Fitting a minibinder to a VOC domain-containing protein

This site on a VOC domain-containing protein poses a mixed chemical problem. Its strands and loops present aromatic rings among polar and acidic side chains, so a binder has to cover greasy surface without stranding groups that need water or a hydrogen-bond partner. Nothing here was measured: every structure and outcome is a computed prediction.

The target sequence is: MKKVTGIGGVFFKCKDPKAMNEWYQKNLGIDAGQYGASFEWYEDAEGTKKGLTQWATFPDTSKYFDPSDKGFMINYRVENLEVLVGELKAGGVTILDAIETYDYGKFVHILDAEGNKIQLWEPID

The starting design, a 79-residue minibinder, is: GRRRRRRPYSPNGPISLSQFFFGAQNVFDIDDPSEFRDFHSYVSKSLKERGISPGSKTIVSEKLLDELADEFLDIYDNR

Each round makes one or more swaps in the parent, the best design so far, and compares the result with it. All swaps are in the binder, and the target's residues are always marked as such.

Does the Phe20Val variant hold onto the target as well as before? No, it is predicted to hold less well. Phe20, in the first helix, lies against the target's Tyr35, which valine hardly reaches. Neighbouring Gln19 also loses touch with that tyrosine and with the target's Gly36 backbone. Despite new contacts from Leu17 and Phe21, a short side chain seems a poor substitute for this ring, and Phe20 stays.

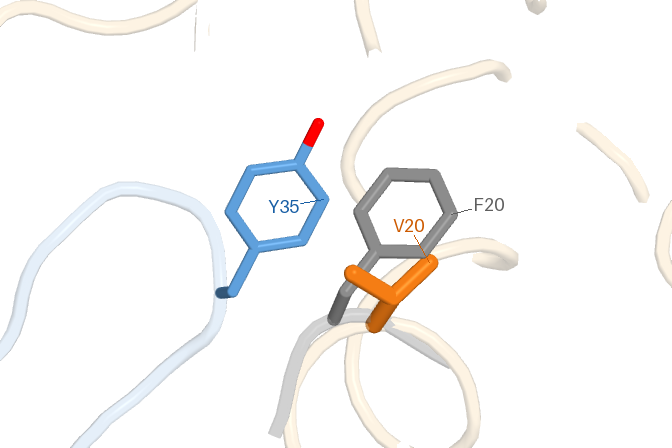
Phe20Val beside the target's Tyr35, with the old side chain gray, the new one orange and the target's residues blue. Throughout, dashed lines are the polar contacts of just the one model drawn; a bond that most other predictions lack is treated as absent in the text.

Is Phe22Lys + Gly23Val + Lys57Glu a favourable change? No, it is predicted to be unfavourable. Phe22, in the first helix, sits among the target's Phe11, Gln54, Tyr104, Phe107 and Trp121. Lysine hydrogen-bonds to the target's Gly8 backbone but gives up its Gln54, Tyr104 and Phe107. Val23 adds aromatic contacts, and Glu57, in a loop, forms a salt bridge with the target's Arg77. Placing a charge among rings may be the cost, but the swaps cannot be separated. None is kept.

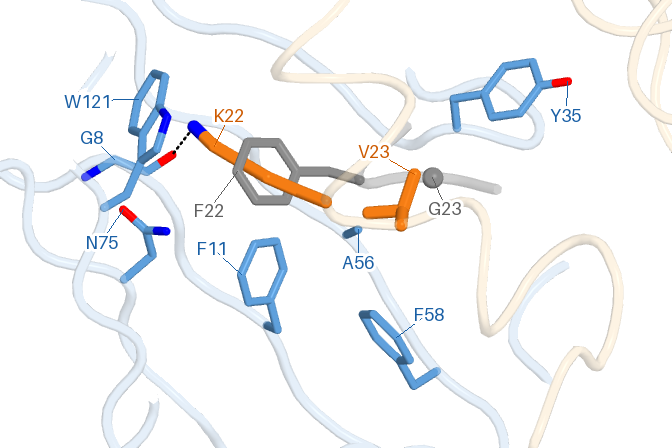
Phe22Lys and Gly23Val, with target residues including Gly8, Phe11, Tyr35, Phe58 and Trp121.

What is the binding outcome of Gln19Ser? No meaningful shift is predicted. From the first helix, glutamine touches the target's Tyr35, Ser38 and Gln54 and hydrogen-bonds to its Gly36 backbone. Serine instead hydrogen-bonds to the target's Ser38 and Gln54. One polar arrangement apparently compensates for the other, and the parent is unchanged.

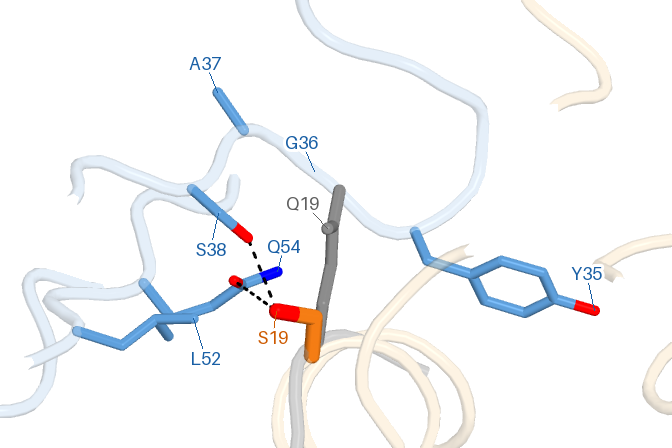
Gln19Ser with the target's Tyr35, Gly36, Ser38 and Gln54.

Is the Gln25Pro variant a tighter or a looser binder than the parent? Tighter, the prediction says. Both residues rest against the target's Tyr64, so the contacts do not explain the gain. Proline often sits well against aromatic rings, and it may also restrain this part of the first helix. This variant becomes the parent.

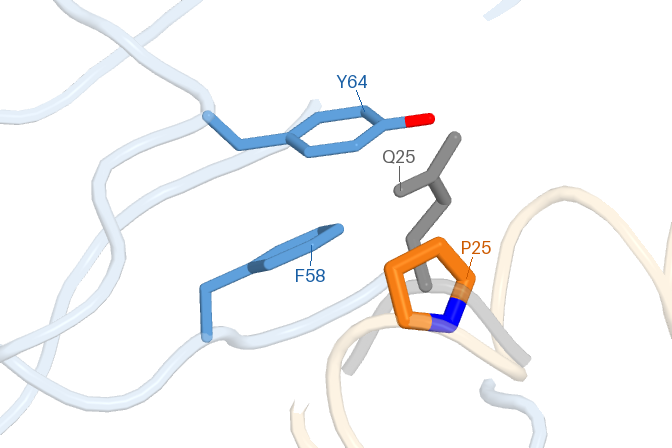
Gln25Pro near the target's Phe58 and Tyr64.

Does His40Tyr damage binding? It does; predicted binding suffers. His40, in the second helix, meets the target's Tyr102, Asp103 and Tyr104 and hydrogen-bonds to the backbone of that aspartate. Tyrosine keeps all this and adds a bond to the aspartate's side chain. The contacts offer no reason for the loss, a reminder that an extra hydrogen bond need not help. His40 stays.

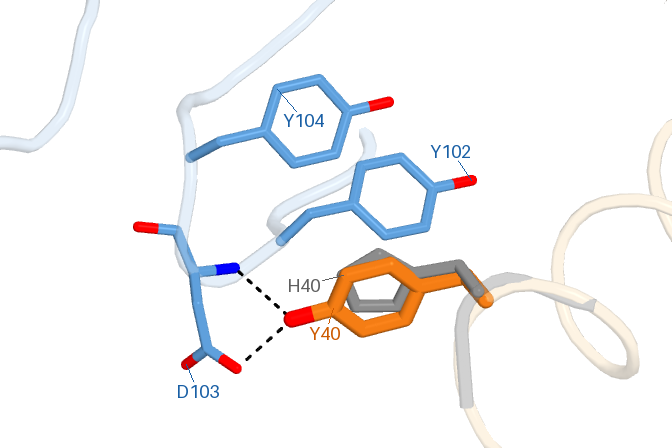
His40Tyr against the target's Tyr102, Asp103 and Tyr104.

Would you keep Leu17Ile + Lys57Leu or drop it? Keep it; binding is predicted to improve. In the first helix, Leu17 has no lasting contact, whereas isoleucine reaches the target's Tyr104. Lys57 hydrogen-bonds to the target's Lys50 backbone and forms a salt bridge with its Asp125. Leucine gives up those bonds but lies against both residues and the target's Leu52. Added nonpolar contact plausibly helps, though either swap could be responsible. Both enter the parent.

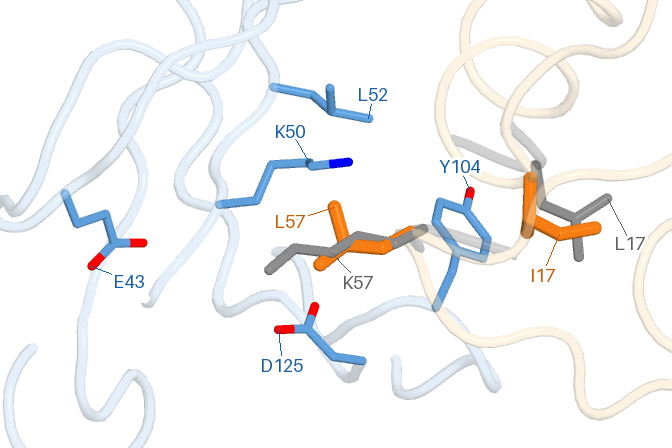
Lys57Leu and Leu17Ile with the target's Lys50, Leu52, Tyr104 and Asp125.

With Arg6Gly + Phe22Met + Ser56Asn, does the binder hold on as well as before? Yes, and in the model even better. Arg6, in the opening loop, only grazes the target's Gln34, and glycine makes no stable contact. Met22 touches the target's Phe11, Gln54, Phe107 and Trp121, just as the parent's phenylalanine does. Asn56, in a loop, preserves serine's contacts with the target's Tyr104 and Trp121 and its hydrogen bonds to the target's Ile124 and Asp125. The source of the gain is unclear, but a flexible nonpolar side chain evidently can serve at 22. All three swaps are carried forward.

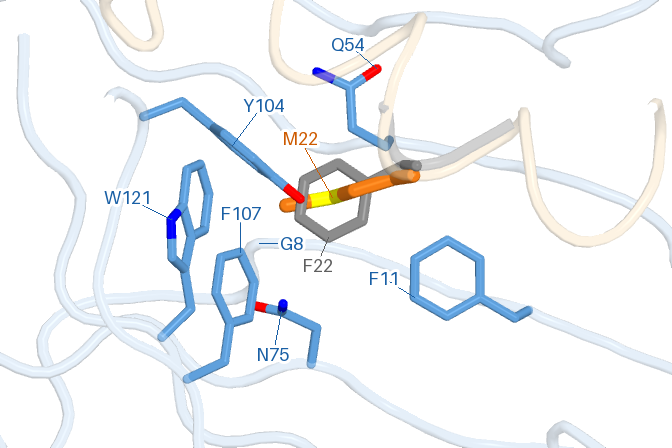
Phe22Met among the target's Phe11, Gln54, Phe107 and Trp121.

Could Gly23Ala be called favourable? It is predicted to be neutral, neither helpful nor harmful. The added methyl turns a glancing approach to the target's Tyr35 into a real contact, while Val27, a turn along the first helix, loses the target's Gln34. There seems to be room for a methyl but no net reward, so Gly23 remains.

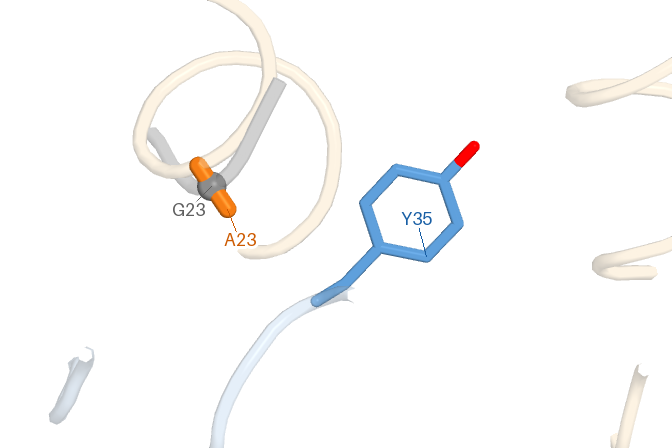
Gly23Ala beside the target's Tyr35.

What happens to binding with Phe21Leu? A large reduction is predicted. Leucine still touches the target's Tyr104 from the first helix, as phenylalanine does, but other contacts shift. Gln19 loses the target's Gln54, Phe36 loses the target's Tyr102, and His40 trades its bond to the target's Asp103 backbone for one to the target's Tyr104. The ring may therefore help seat both helices against this part of the target. Phe21 stays.

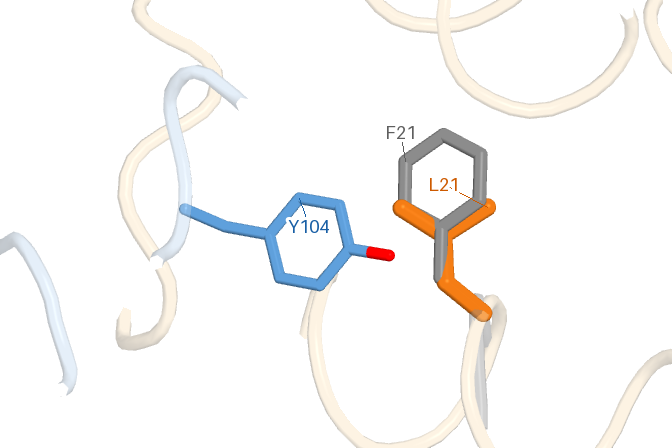
Phe21Leu against the target's Tyr104.

Does Ser18Thr make a tighter or a looser binder? Neither; predicted affinity about matches the parent's. Ser18, in the first helix, hydrogen-bonds to the target's Gln54 and touches its Trp121. Threonine keeps the tryptophan contact and reaches the target's Leu52, but loses the hydrogen bond. The exchange looks roughly even, and serine is retained.

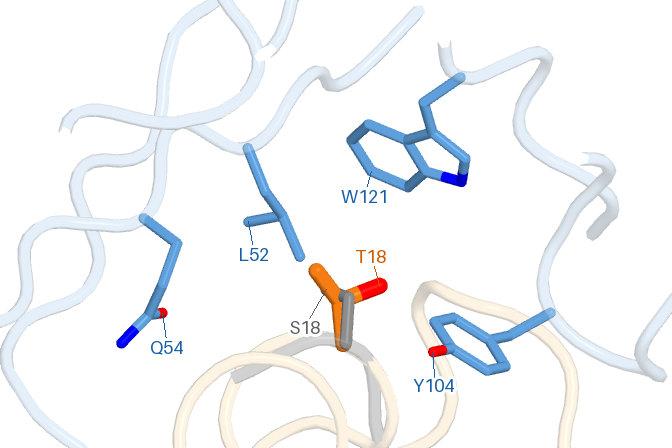
Ser18Thr with the target's Leu52, Gln54, Tyr104 and Trp121.

Is binding harmed by Ser18Pro + Leu57Phe? It is, and the predicted loss is large. Pro18 touches the target's Gln54, Tyr104 and Trp121 but lacks serine's hydrogen bond. Phe57 meets the target's Lys50 and Leu52 and loses its Asp125, while His40 again loses its bond to the target's Asp103 backbone. Proline could distort the helix, or phenylalanine could be too bulky for the loop's position; this round cannot say which. Both are discarded.

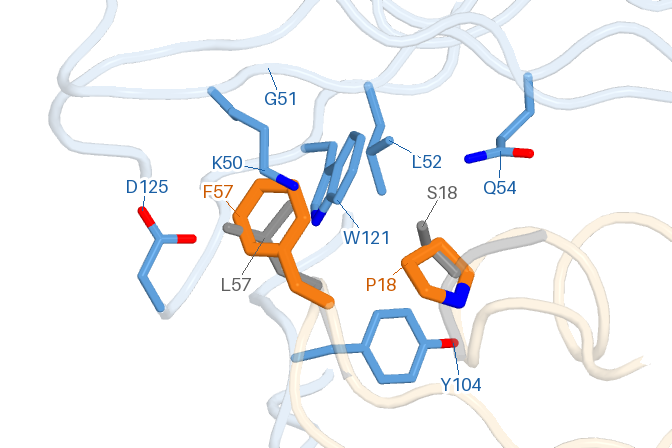
Ser18Pro and Leu57Phe with the target's Lys50, Leu52, Gln54, Tyr104, Trp121 and Asp125.

Should Asn26Ala be kept or dropped? Kept, since predicted binding improves. Asn26, in the first helix, hydrogen-bonds to the target's Thr57 backbone and touches its Phe58. Alanine loses the bond but keeps the ring contact, and Pro25 now reaches that ring too. A small side chain that suits a helix may let this turn settle more snugly. This is the new parent.

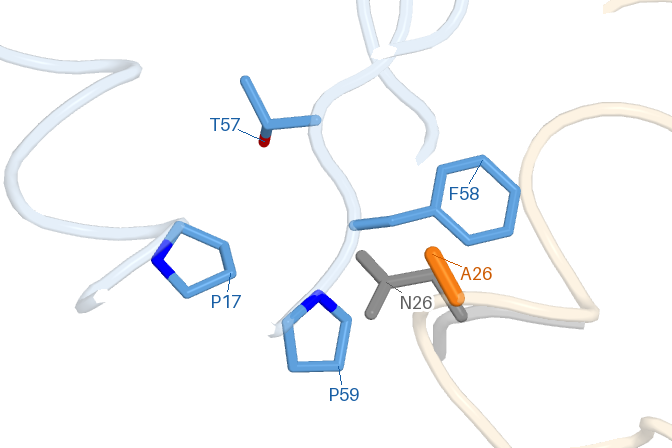
Asn26Ala near the target's Thr57, Phe58 and Pro59.

Does the Ser18Asp + Phe21Ile variant keep the parent's grip? No, it is predicted to hold far less well. Asp18 preserves serine's contacts with the target's Gln54 and Trp121, and Ile21 still touches the target's Tyr104. Yet Met22 loses the target's Phe107, and Phe36 and His40 shift as they do with Phe21Leu. That echo points to the missing ring, although the new charge at 18 may also contribute. The parent stands.

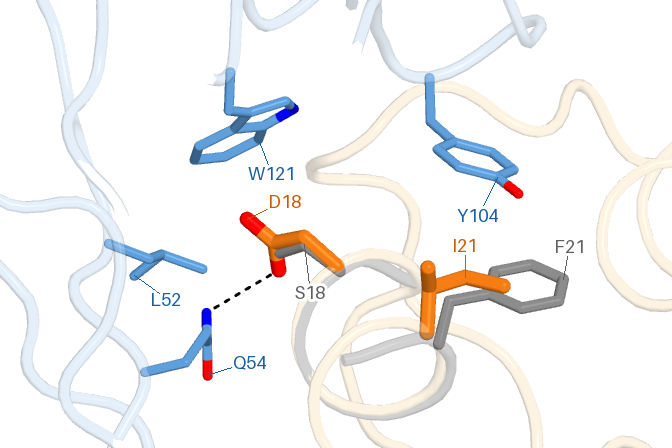
Ser18Asp and Phe21Ile with the target's Leu52, Gln54, Tyr104 and Trp121.

Would you expect Arg7Gln to be favourable? It comes out neutral in the prediction. Arg7, in the opening loop, has no persistent contact, and glutamine merely brushes the target's Gln34. Nearby Tyr9 gains a hydrogen bond to the target's Asn21, with no evident benefit. Position 7 seems peripheral, and arginine stays.

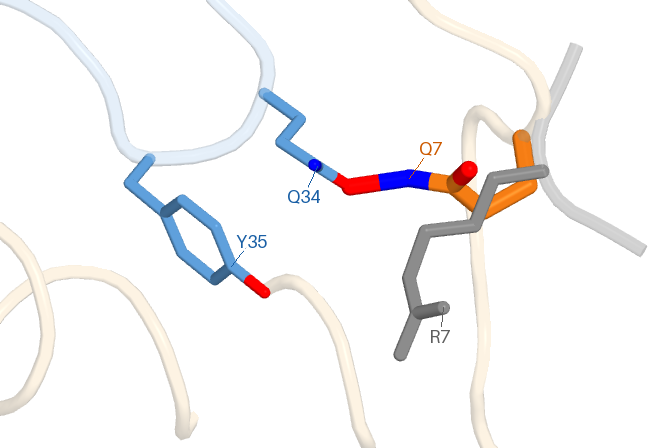
Arg7Gln near the target's Gln34 and Tyr35.

What does Ala26Phe do to binding? The model predicts a reduction. Phenylalanine extends beyond the target's Phe58 to its Pro17 and Pro59, but Pro25 loses that same Phe58, and Asp31, in the following loop, loses the target's Lys63. The bulky ring probably displaces its neighbours, which fits alanine also outperforming asparagine here. Ala26 stays.

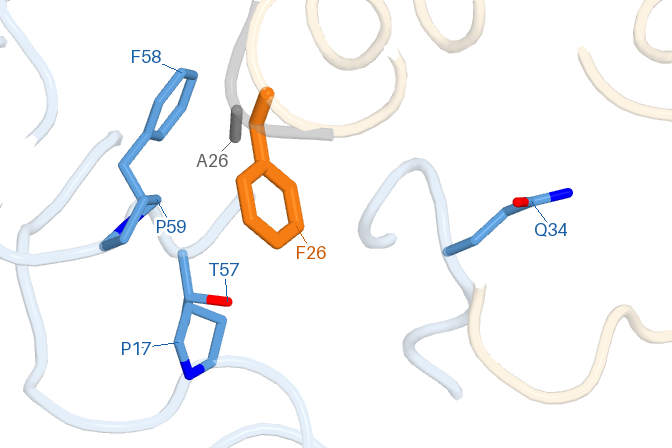
Ala26Phe with the target's Pro17, Phe58 and Pro59.

Is the Arg37Lys variant tighter or looser than the parent? Neither; its computed affinity is about the same. From the second helix, both side chains touch the target's Tyr102 and form a salt bridge with its Glu100. Either long, positive side chain appears to suffice, and Arg37 remains.

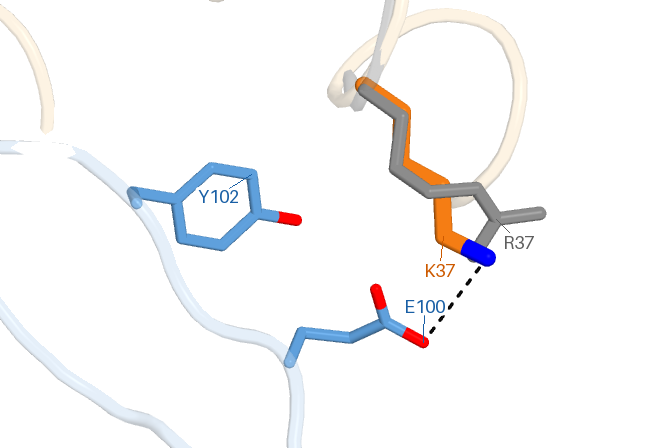
Arg37Lys with the target's Glu100 and Tyr102.

The best design overall carries Arg6Gly + Leu17Ile + Phe22Met + Gln25Pro + Asn26Ala + Ser56Asn + Lys57Leu. It is predicted to bind far better than the starting design, and its interface is modelled with confidence.

Its sequence is: GRRRRGRPYSPNGPISISQFFMGAPAVFDIDDPSEFRDFHSYVSKSLKERGISPGNLTIVSEKLLDELADEFLDIYDNR

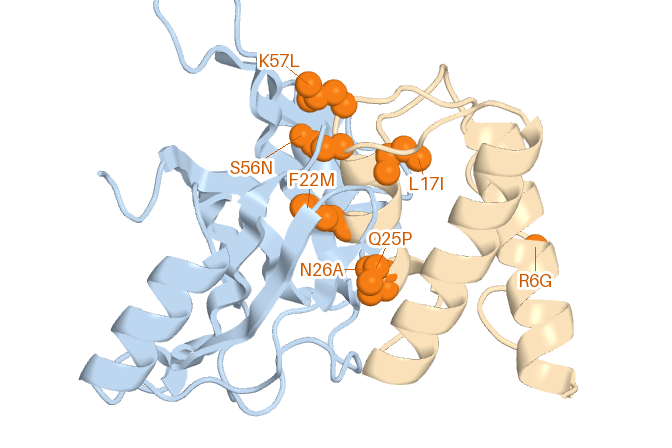
The whole final complex, with the target pale blue, the binder pale orange and the side chains that differ from the start as orange spheres.

So what does this target want from a binder? The predictions favour a first helix that covers its aromatic surface: phenylalanine at 20 against the target's Tyr35, phenylalanine at 21 against its Tyr104, and methionine or phenylalanine at 22 among its Phe11, Phe107 and Trp121. Further along, they favour compact proline at 25 and alanine at 26, beside the target's Tyr64 and Phe58. Positions 18 and 19 accept more than one uncharged polar side chain. Ile17, Gly6, Asn56 and Leu57 belong to favoured combinations, though none is tested alone.

In the second helix, the predictions favour histidine over tyrosine at 40 and accept arginine or lysine at 37, facing the target's Glu100. Ser44 and Lys48 bond to the target's Asp103, and Glu62 and Asp66 in the third helix bond to its Gln34, but those positions go untested.

The predictions argue most strongly against replacing the ring at 21 with a branched aliphatic side chain, and also against valine at 20 or bulk at 26. Lysine at 22, proline or aspartate at 18, and glutamate or phenylalanine at 57 are suspect, but appear only alongside other swaps. Throughout, a new contact is worth judging by what happens to those around it.